# Substitutions in an antibody against bleomycin resistance protein

The target is a bleomycin resistance protein from Bacteroidota: MLTDIHPKLPMRDKAATKAYYVDQLGFSLFGSADYAGYLMVGLDQIQIHFFEYADLDPLENYGQVYIRTNAIDELYQSFLDRNIPIHPNAPLETKPWGQREFSVLDPDSNLLTFGQGS

The starting antibody Fv, numbered sequentially along each chain, is: VH: EVQLVESGGGVVQPGGSLRLSCAASGFTFSDSNMHWVRQAPGKGLEWVSVIYYDGRVKYYADSVKGRFSISRDDSKNSLYLQMNSLRTEDTALYYCAKEGLYKSPKTGQWYWFIDVWGQGTTVTVSS VL: QSVLTQPPSASGTPGQRVTISCSGSSSNVWILFVNWYQQLPGTAPKLLIYSNNKRPSGVPDRFSGSKSGTSASLAISGLQSEDEADYYCAAEDINGREVFGGGTKLTVL

In silico complex, binder last:
Amino acid sequence: MLTDIHPKLPMRDKAATKAYYVDQLGFSLFGSADYAGYLMVGLDQIQIHFFEYADLDPLENYGQVYIRTNAIDELYQSFLDRNIPIHPNAPLETKPWGQREFSVLDPDSNLLTFGQGS
Amino acid sequence: EVQLVESGGGVVQPGGSLRLSCAASGFTFSDSNMHWVRQAPGKGLEWVSVIYYDGRVKYYADSVKGRFSISRDDSKNSLYLQMNSLRTEDTALYYCAKEGLYKSPKTGQWYWFIDVWGQGTTVTVSS
Amino acid sequence: QSVLTQPPSASGTPGQRVTISCSGSSSNVWILFVNWYQQLPGTAPKLLIYSNNKRPSGVPDRFSGSKSGTSASLAISGLQSEDEADYYCAAEDINGREVFGGGTKLTVL
């Protein structure tokens, strides 16, 4: 029936979003076609899509995803080693409900939270 | 009342080392990200380094990376900057600074900024 | 490049409105929000404007900020002699580093 879900997040500038996700985070471009105003990236088992919204105010952006991982400590260290900015209020912590989480912001203030059950 | 008091500045020769300290009071130090910012005589502000409240996440300006090391001791409410292999261009007034946070009521997302500055401690690197 | 550009100086007479610009590089993506700092002669900087346009307690409403794309502006209306200071914009770059503009020396004539 249903097979997958791919979040669609806003971006102001496709080149800047591509640089962040591909060059910094290590995602790959997904798909064979280059569509104007649209970007698709993948890493491991997940995909994220982006639609162009040039007038977005990043301080009013609600865009968020929660990304589960089975290796959060290795992922976190890899982000630190690559100088990927960690959200100032979301370094890796164990939350009261047992999840270990950290977050980053992309160029448009979309929030990516990475989590693993402890 | 938030207070930040820097110390440990002085005169050193090129290649020397200094350790700066910052004593913090009037806020919960262990919840705050902390910065060093410097200002060379007659020049503008230059950000040097940040350490997050977890004590693990650290970033440095390219001009000091590999030579300077930021650290904190939450039990003493103290921030430190270890400066090694000093150069004449490191001559500056060094400020300790506290990061502030504001939560957007609309989106729940956080803003951050440098909130409170100390008075600074002078480092002079000369032959 | 990736630095914030400010005019090195600005001037006005008492009662005038003065604006100070702050421009990022050609990309508007790495600047999420801009903060402004005032440095009076011989003193430490202080926060003047945060998150583009918000004033901390104690800052008069004649100071205002705005941002559009990679460009930001500090406006000072009703200029007073005590406003003579250096003004710095700041933002975080794409690598998580804080970046200050070169500063603008404001002279009140």

All structures and effects described here are predicted rather than measured, and real binding may differ.

## The light-chain edge and heavy CDR-H3

The first mutant carries light G96D in CDR-L3, where the glycine only grazes target P85. Applied to this binder, the substitution is predicted to benefit binding. The aspartate makes no lasting contact. Elsewhere, heavy R56 gains a hydrogen bond to the backbone of target L92 and light W30 settles against target P107, while heavy Y53 loses its hydrogen bond to target E93. The benefit may therefore be indirect. This mutant becomes the baseline, the best design so far, on which further substitutions are made.

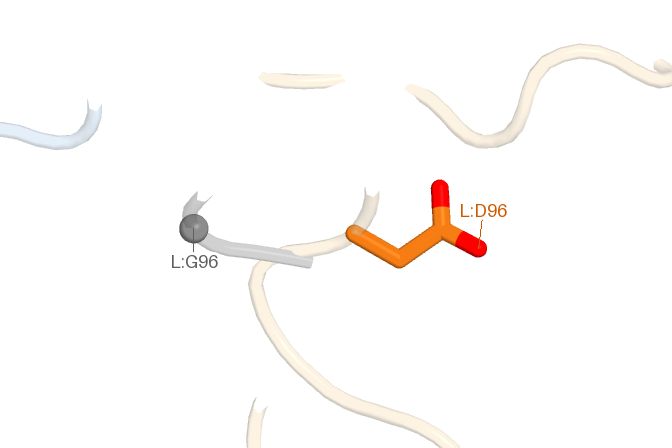
Light G96D with the old binder laid onto the new pose, the old residue gray and the new one orange; target residues, blue in the close-ups, are too distant to appear here. In every panel, a dashed line is a polar contact in that particular model; the text follows the consensus of the predictions, so the two can differ.

The next mutant combines heavy L101D with light L32Y/I94A. Heavy L101 rests on target N89, light L32 lies against target P58, D108 and S109, and light I94 brushes target Q24. The result is a looser predicted binder than the baseline. Heavy D101 hydrogen-bonds to target N89, but neither new light-chain residue keeps a steady contact, and the bonds from heavy R56 and Q109 to target L92 and S109, respectively, disappear. The new bond may not repay these losses, though no single substitution can be blamed.

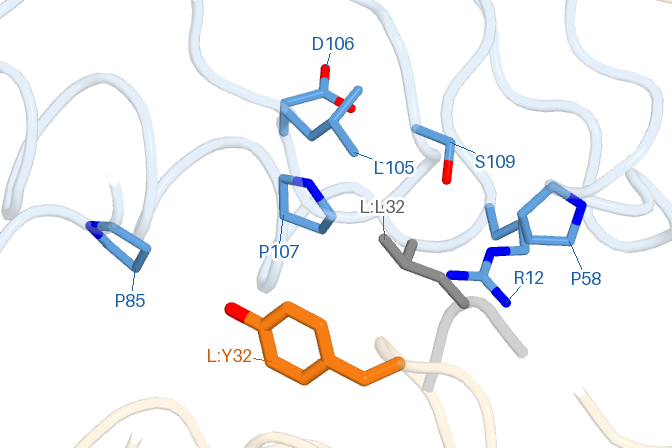
Light L32Y with target R12, P58, P85, L105, D106, P107 and S109.

## Heavy CDR-H2 and the target stretch from I86 to E93

Heavy D54Y replaces an aspartate that sits against target P91. After this substitution, the binder is expected to hold the target far more loosely than the baseline does. The tyrosine reaches both P91 and E93 of the target, but heavy R56 and Q109 again lose their bonds to target L92 and S109. Heavy W110 trades packing against target H87 for a backbone hydrogen bond. In this sequence background, the larger ring may unsettle the rest of the interface.

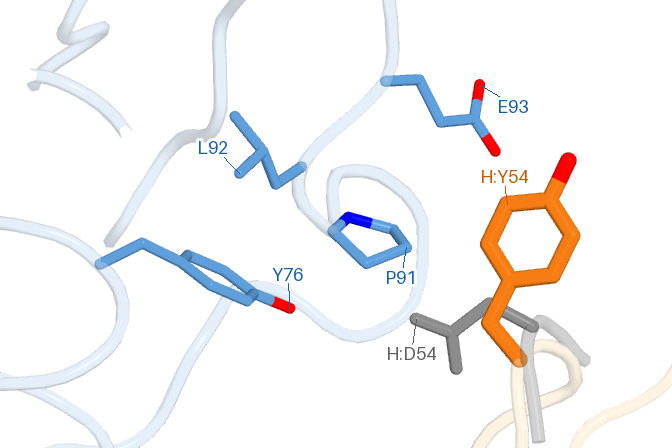
Heavy D54Y with target Y76, P91, L92 and E93.

Heavy Y52F removes the hydroxyl from a tyrosine that hydrogen-bonds to the backbone of target I86 and lies along target I86, H87 and P88. Predicted affinity declines from the baseline. Phenylalanine keeps the packing and adds target P91, but the hydrogen bond is gone, and several distant contacts shift. The hydroxyl probably matters because a backbone polar group covered by a binder needs a partner to replace water.

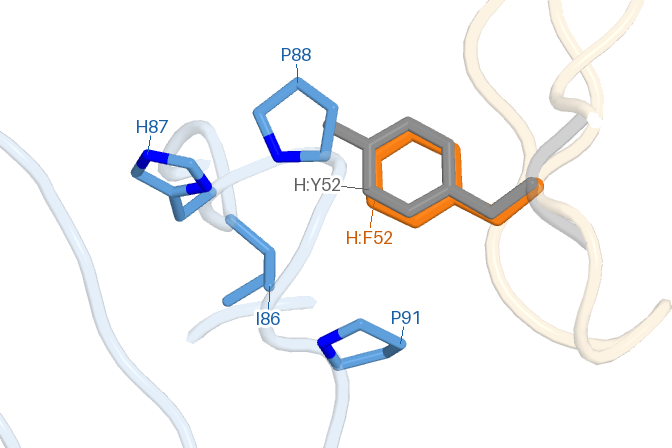
Heavy Y52F beside target I86, H87, P88 and P91.

## Aromatic residues of CDR-H3 and CDR-H2

Heavy Y111K puts a flexible, positive side chain in place of a ring that leans on target L59. The substitution is predicted to be detrimental to binding. Lysine still touches target L59, although light N52 no longer does, and heavy W112 picks up target H87. A broad ring likely covers the nonpolar leucine better than a thin chain with a charged tip.

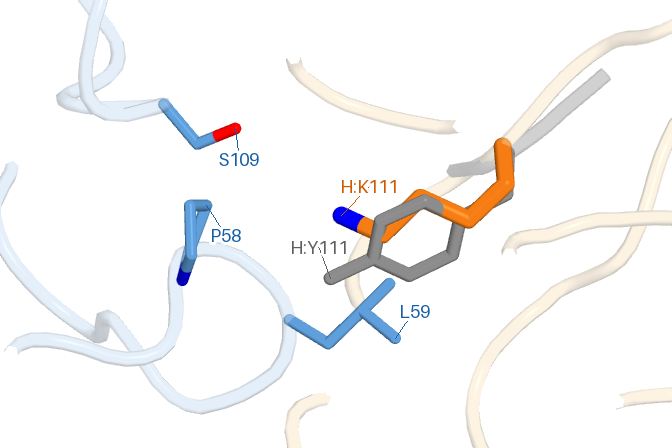
Heavy Y111K near target P58, L59 and S109.

Next door, heavy W112R replaces a tryptophan nestled against target P88 and L105. The resulting mutant is modelled as a far looser binder than the baseline. It cannot be placed reliably on the target, so its contacts are unknown. Proline and leucine offer nothing to offset a charge, which plausibly makes this site unsuitable for arginine.

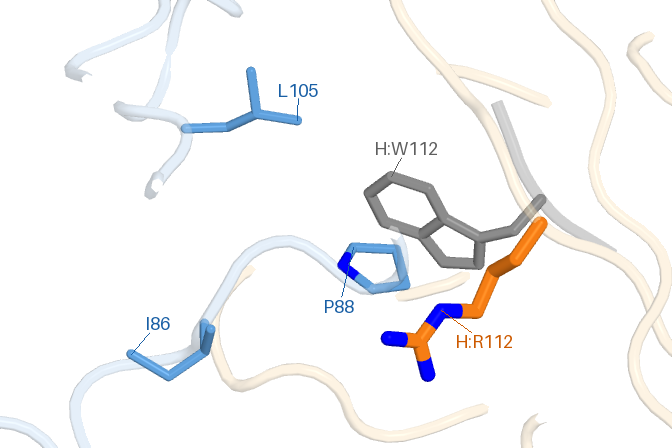
Heavy W112R with target I86, P88 and L105.

Heavy Y53K changes a CDR-H2 tyrosine that rests against target P91. With lysine here, the binder is predicted to grip the target more tightly than the baseline does. Heavy K53 hydrogen-bonds to target N89, while heavy R56, heavy W110 and light N52 lose contacts with target L92, H87 and L59, respectively. The flexible amine seems to find a polar partner that the ring was not using. Heavy Y53K joins light G96D in the baseline.

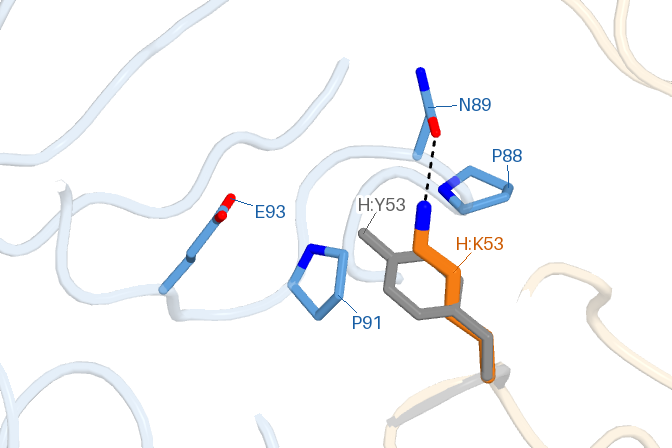
Heavy Y53K among target P88, N89, P91 and E93.

## CDR-H3 and CDR-L1 around target P58 to Y62

Heavy K106S shortens a lysine that lies against target E60 and forms a salt bridge with it. Computed affinity falls below the baseline. The serine makes a backbone hydrogen bond to target Y62, but the contact with target E60 is lost. A short, neutral residue apparently cannot make up for the missing charge pair.

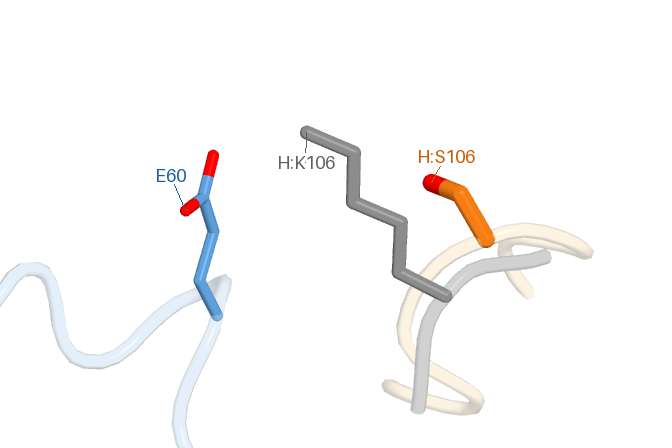
Heavy K106S beside target E60.

Light I31L alters the branching of a CDR-L1 residue that just skims target R12. Applied to the baseline, it is predicted to weaken binding. The leucine has no stable contact with the target and the other contacts stay the same, so they do not explain this result.

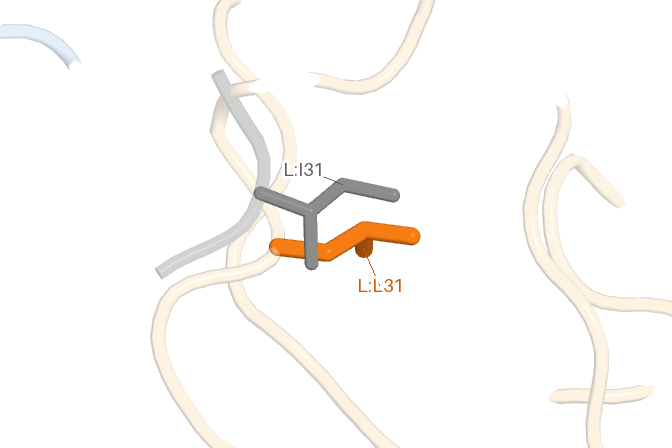
Light I31L, with no target residue near enough to be drawn.

Heavy Y111R replaces the tyrosine that covers target L59 and, in the present baseline, also hydrogen-bonds to the backbone of target P58. The mutant is expected to be a much looser binder than the baseline. Arginine keeps both interactions and adds a hydrogen bond to target S109. Farther away, heavy Y59 loses its packing against target N83 and P85. Together with the lysine result, this suggests that a positive charge is a poor replacement for the ring, even when it brings an extra bond.

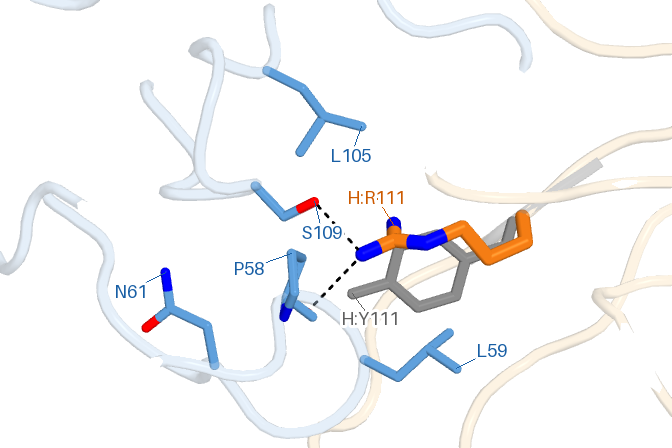
Heavy Y111R with target P58, L59, N61, L105 and S109.

## CDR-H2 and the light-chain loops

Heavy D54Y now appears together with light L32P/I94T. In the baseline, heavy D54 touches target P91, light L32 contacts target P58, P107, D108 and S109, and light I94 scarcely reaches target Q24. After these substitutions, the binder is modelled to hold the target more tightly than the baseline does. Heavy Y54 lies against target P91 and E93 and hydrogen-bonds to the glutamate. Light P32 retains only target P58, light T94 has no persistent partner, and heavy W110 regains its packing against target H87.

Heavy D54Y alone, before heavy K53 is present, lacks that hydrogen bond and is strongly disfavored. The neighboring lysine or a CDR-L1 stiffened by proline may help accommodate the ring, but the contributions cannot be separated. All three substitutions enter the baseline.

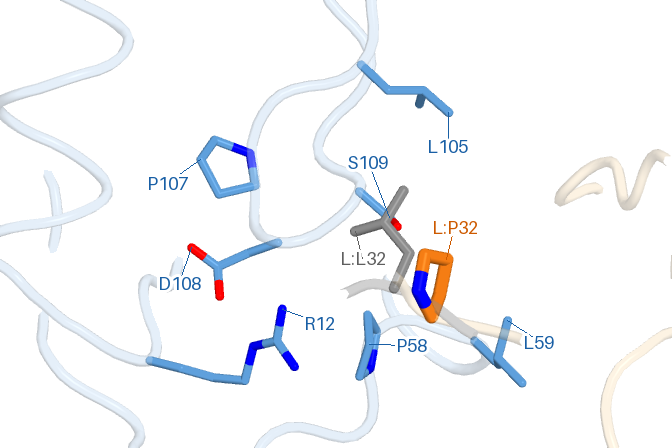
Light L32P with target R12, P58, L59, L105, P107, D108 and S109.

Light E92W puts a large ring in place of a CDR-L3 glutamate in glancing contact with target P85. Predicted affinity drops relative to the baseline. The tryptophan presses against target P85 and L105, but light R97 loses its hold on that proline and heavy K106 no longer packs against target E60. The added bulk may displace interactions worth more than those it creates.

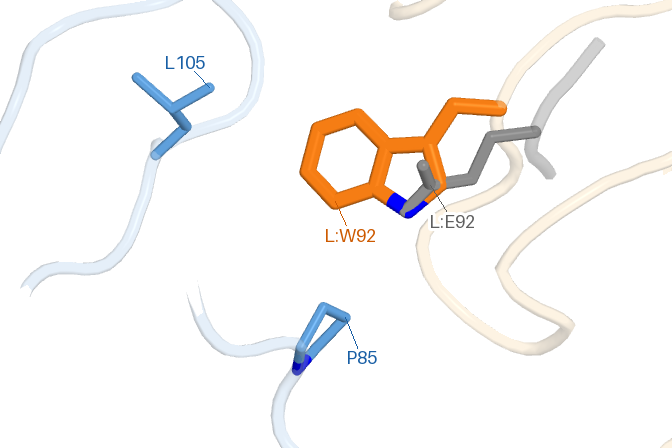
Light E92W next to target P85 and L105.

## Heavy-chain loops across the target surface

Heavy R56I/Y59L/T107V makes three polar side chains aliphatic. Heavy R56 lies along the target helix at Y76 and L80 and hydrogen-bonds to target Q77. Heavy Y59 touches target N83 and P85 and bonds to the backbone of target I84 and I86, while heavy T107 meets target E60 and Y62. The combination gives a far looser predicted binder than the baseline, with no dependable binding geometry. Losing the side-chain hydrogen bonds is a plausible cause, but the share of each substitution is unknown.

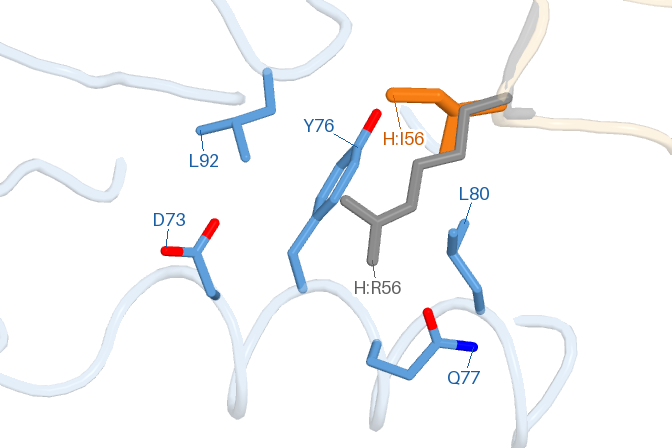
Heavy R56I, with the mutant laid onto the earlier design's pose, near target D73, Y76, Q77, L80 and L92.

Another mutant pairs heavy Q109L/Y111I with light R97W. Heavy Q109 hydrogen-bonds to the backbone of target N61 and S109, heavy Y111 covers target L59, and light R97 rests on target P85. With these substitutions, the binder is expected to hold on much more loosely than the baseline does. Heavy I111 and light W97 keep their predecessors' partners, but heavy L109 only grazes target N61, Q64 and S109, and heavy W110 parts from target H87. The loss of the glutamine's bonds and of the tyrosine ring may both contribute, though this mutant isolates neither.

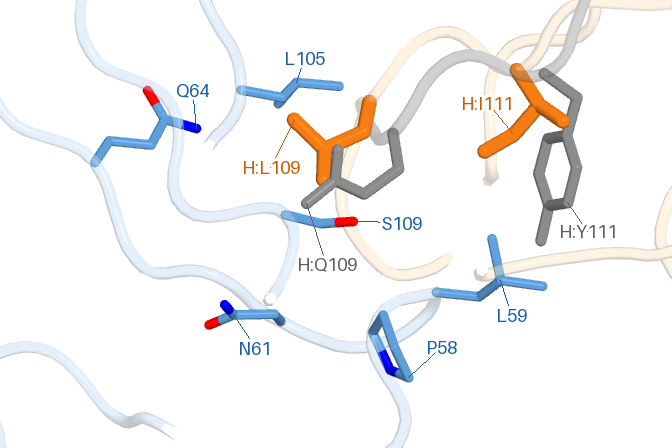
Heavy Q109L/Y111I with target P58, L59, N61, Q64, L105 and S109.

## Around target P88

Heavy W112V swaps the tryptophan spanning target P88 and L105 for a small nonpolar residue. The substitution is predicted to be highly detrimental to binding. Valine reaches only the proline, and heavy W110 and light R97 lose contact with target H87 and P85, respectively. Since arginine also fares badly here, the site seems to need both size and a nonpolar face.

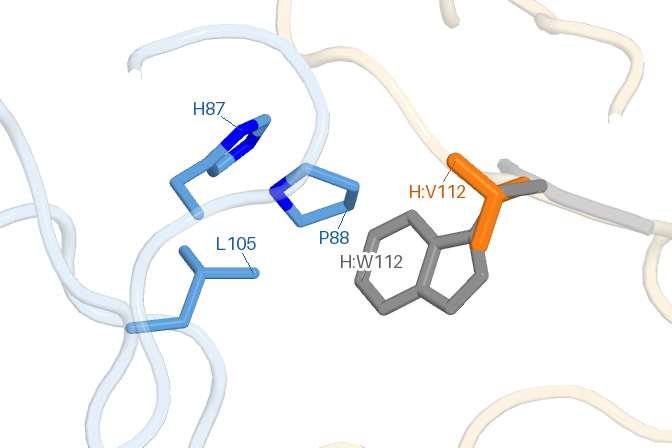
Heavy W112V with target H87, P88 and L105.

Heavy N33K changes a CDR-H1 asparagine that hydrogen-bonds to the backbone of target P88. Computed affinity declines steeply from the baseline, and no trustworthy arrangement of the complex emerges. A longer, charged side chain probably cannot fit where the compact amide meets the target backbone.

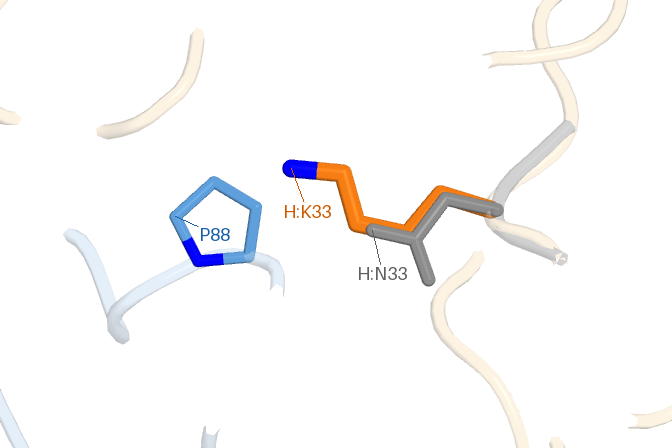
Heavy N33K, with the mutant laid onto the earlier design's pose, beside target P88.

## The interface as a whole

The best design carries heavy Y53K/D54Y and light L32P/I94T/G96D. It is predicted to bind far better than the starting antibody, and its interface is modelled with confidence.

Its sequence is: VH: EVQLVESGGGVVQPGGSLRLSCAASGFTFSDSNMHWVRQAPGKGLEWVSVIYKYGRVKYYADSVKGRFSISRDDSKNSLYLQMNSLRTEDTALYYCAKEGLYKSPKTGQWYWFIDVWGQGTTVTVSS VL: QSVLTQPPSASGTPGQRVTISCSGSSSNVWIPFVNWYQQLPGTAPKLLIYSNNKRPSGVPDRFSGSKSGTSASLAISGLQSEDEADYYCAAEDTNDREVFGGGTKLTVL

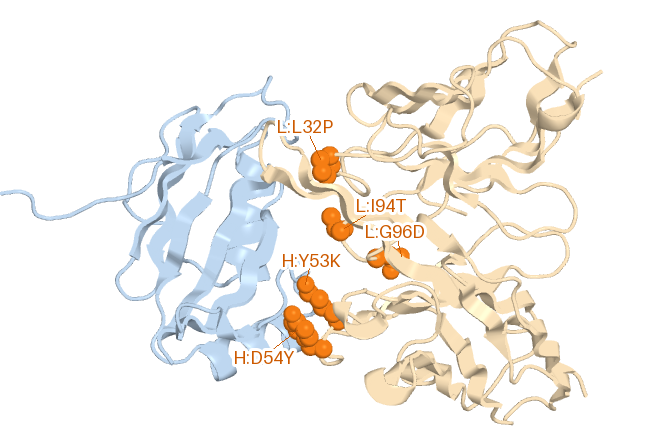
The whole final complex, with the target pale blue, the binder pale orange and the side chains that differ from the start shown as orange spheres.

The predictions favor a binder whose heavy chain does most of the work, pairing polar side chains with the backbone of the target's loops. Heavy N33 offers a compact amide to target P88, and heavy Y52 a hydroxyl to target I86. Heavy Y59 and Q109 make similar bonds, although the evidence for keeping them comes only from combined substitutions.

On nonpolar patches, the predictions favor large rings: tryptophan at heavy 112 across target P88 and L105, and tyrosine at heavy 111 over target L59. Lysine is favored at heavy 53, beside target N89, and at heavy 106, opposite target E60. Tyrosine at heavy 54 can engage target P91 and E93, but appears in an improved design only alongside heavy K53 and light P32 and T94.

The predictions argue against positive charge at heavy 33, 111 or 112, a small residue at heavy 112, tryptophan at light 92, and removal of the heavy Y52 hydroxyl or the heavy K106 salt bridge. Extra local contacts do not by themselves raise predicted affinity, so each substitution is best judged by what happens across the whole interface.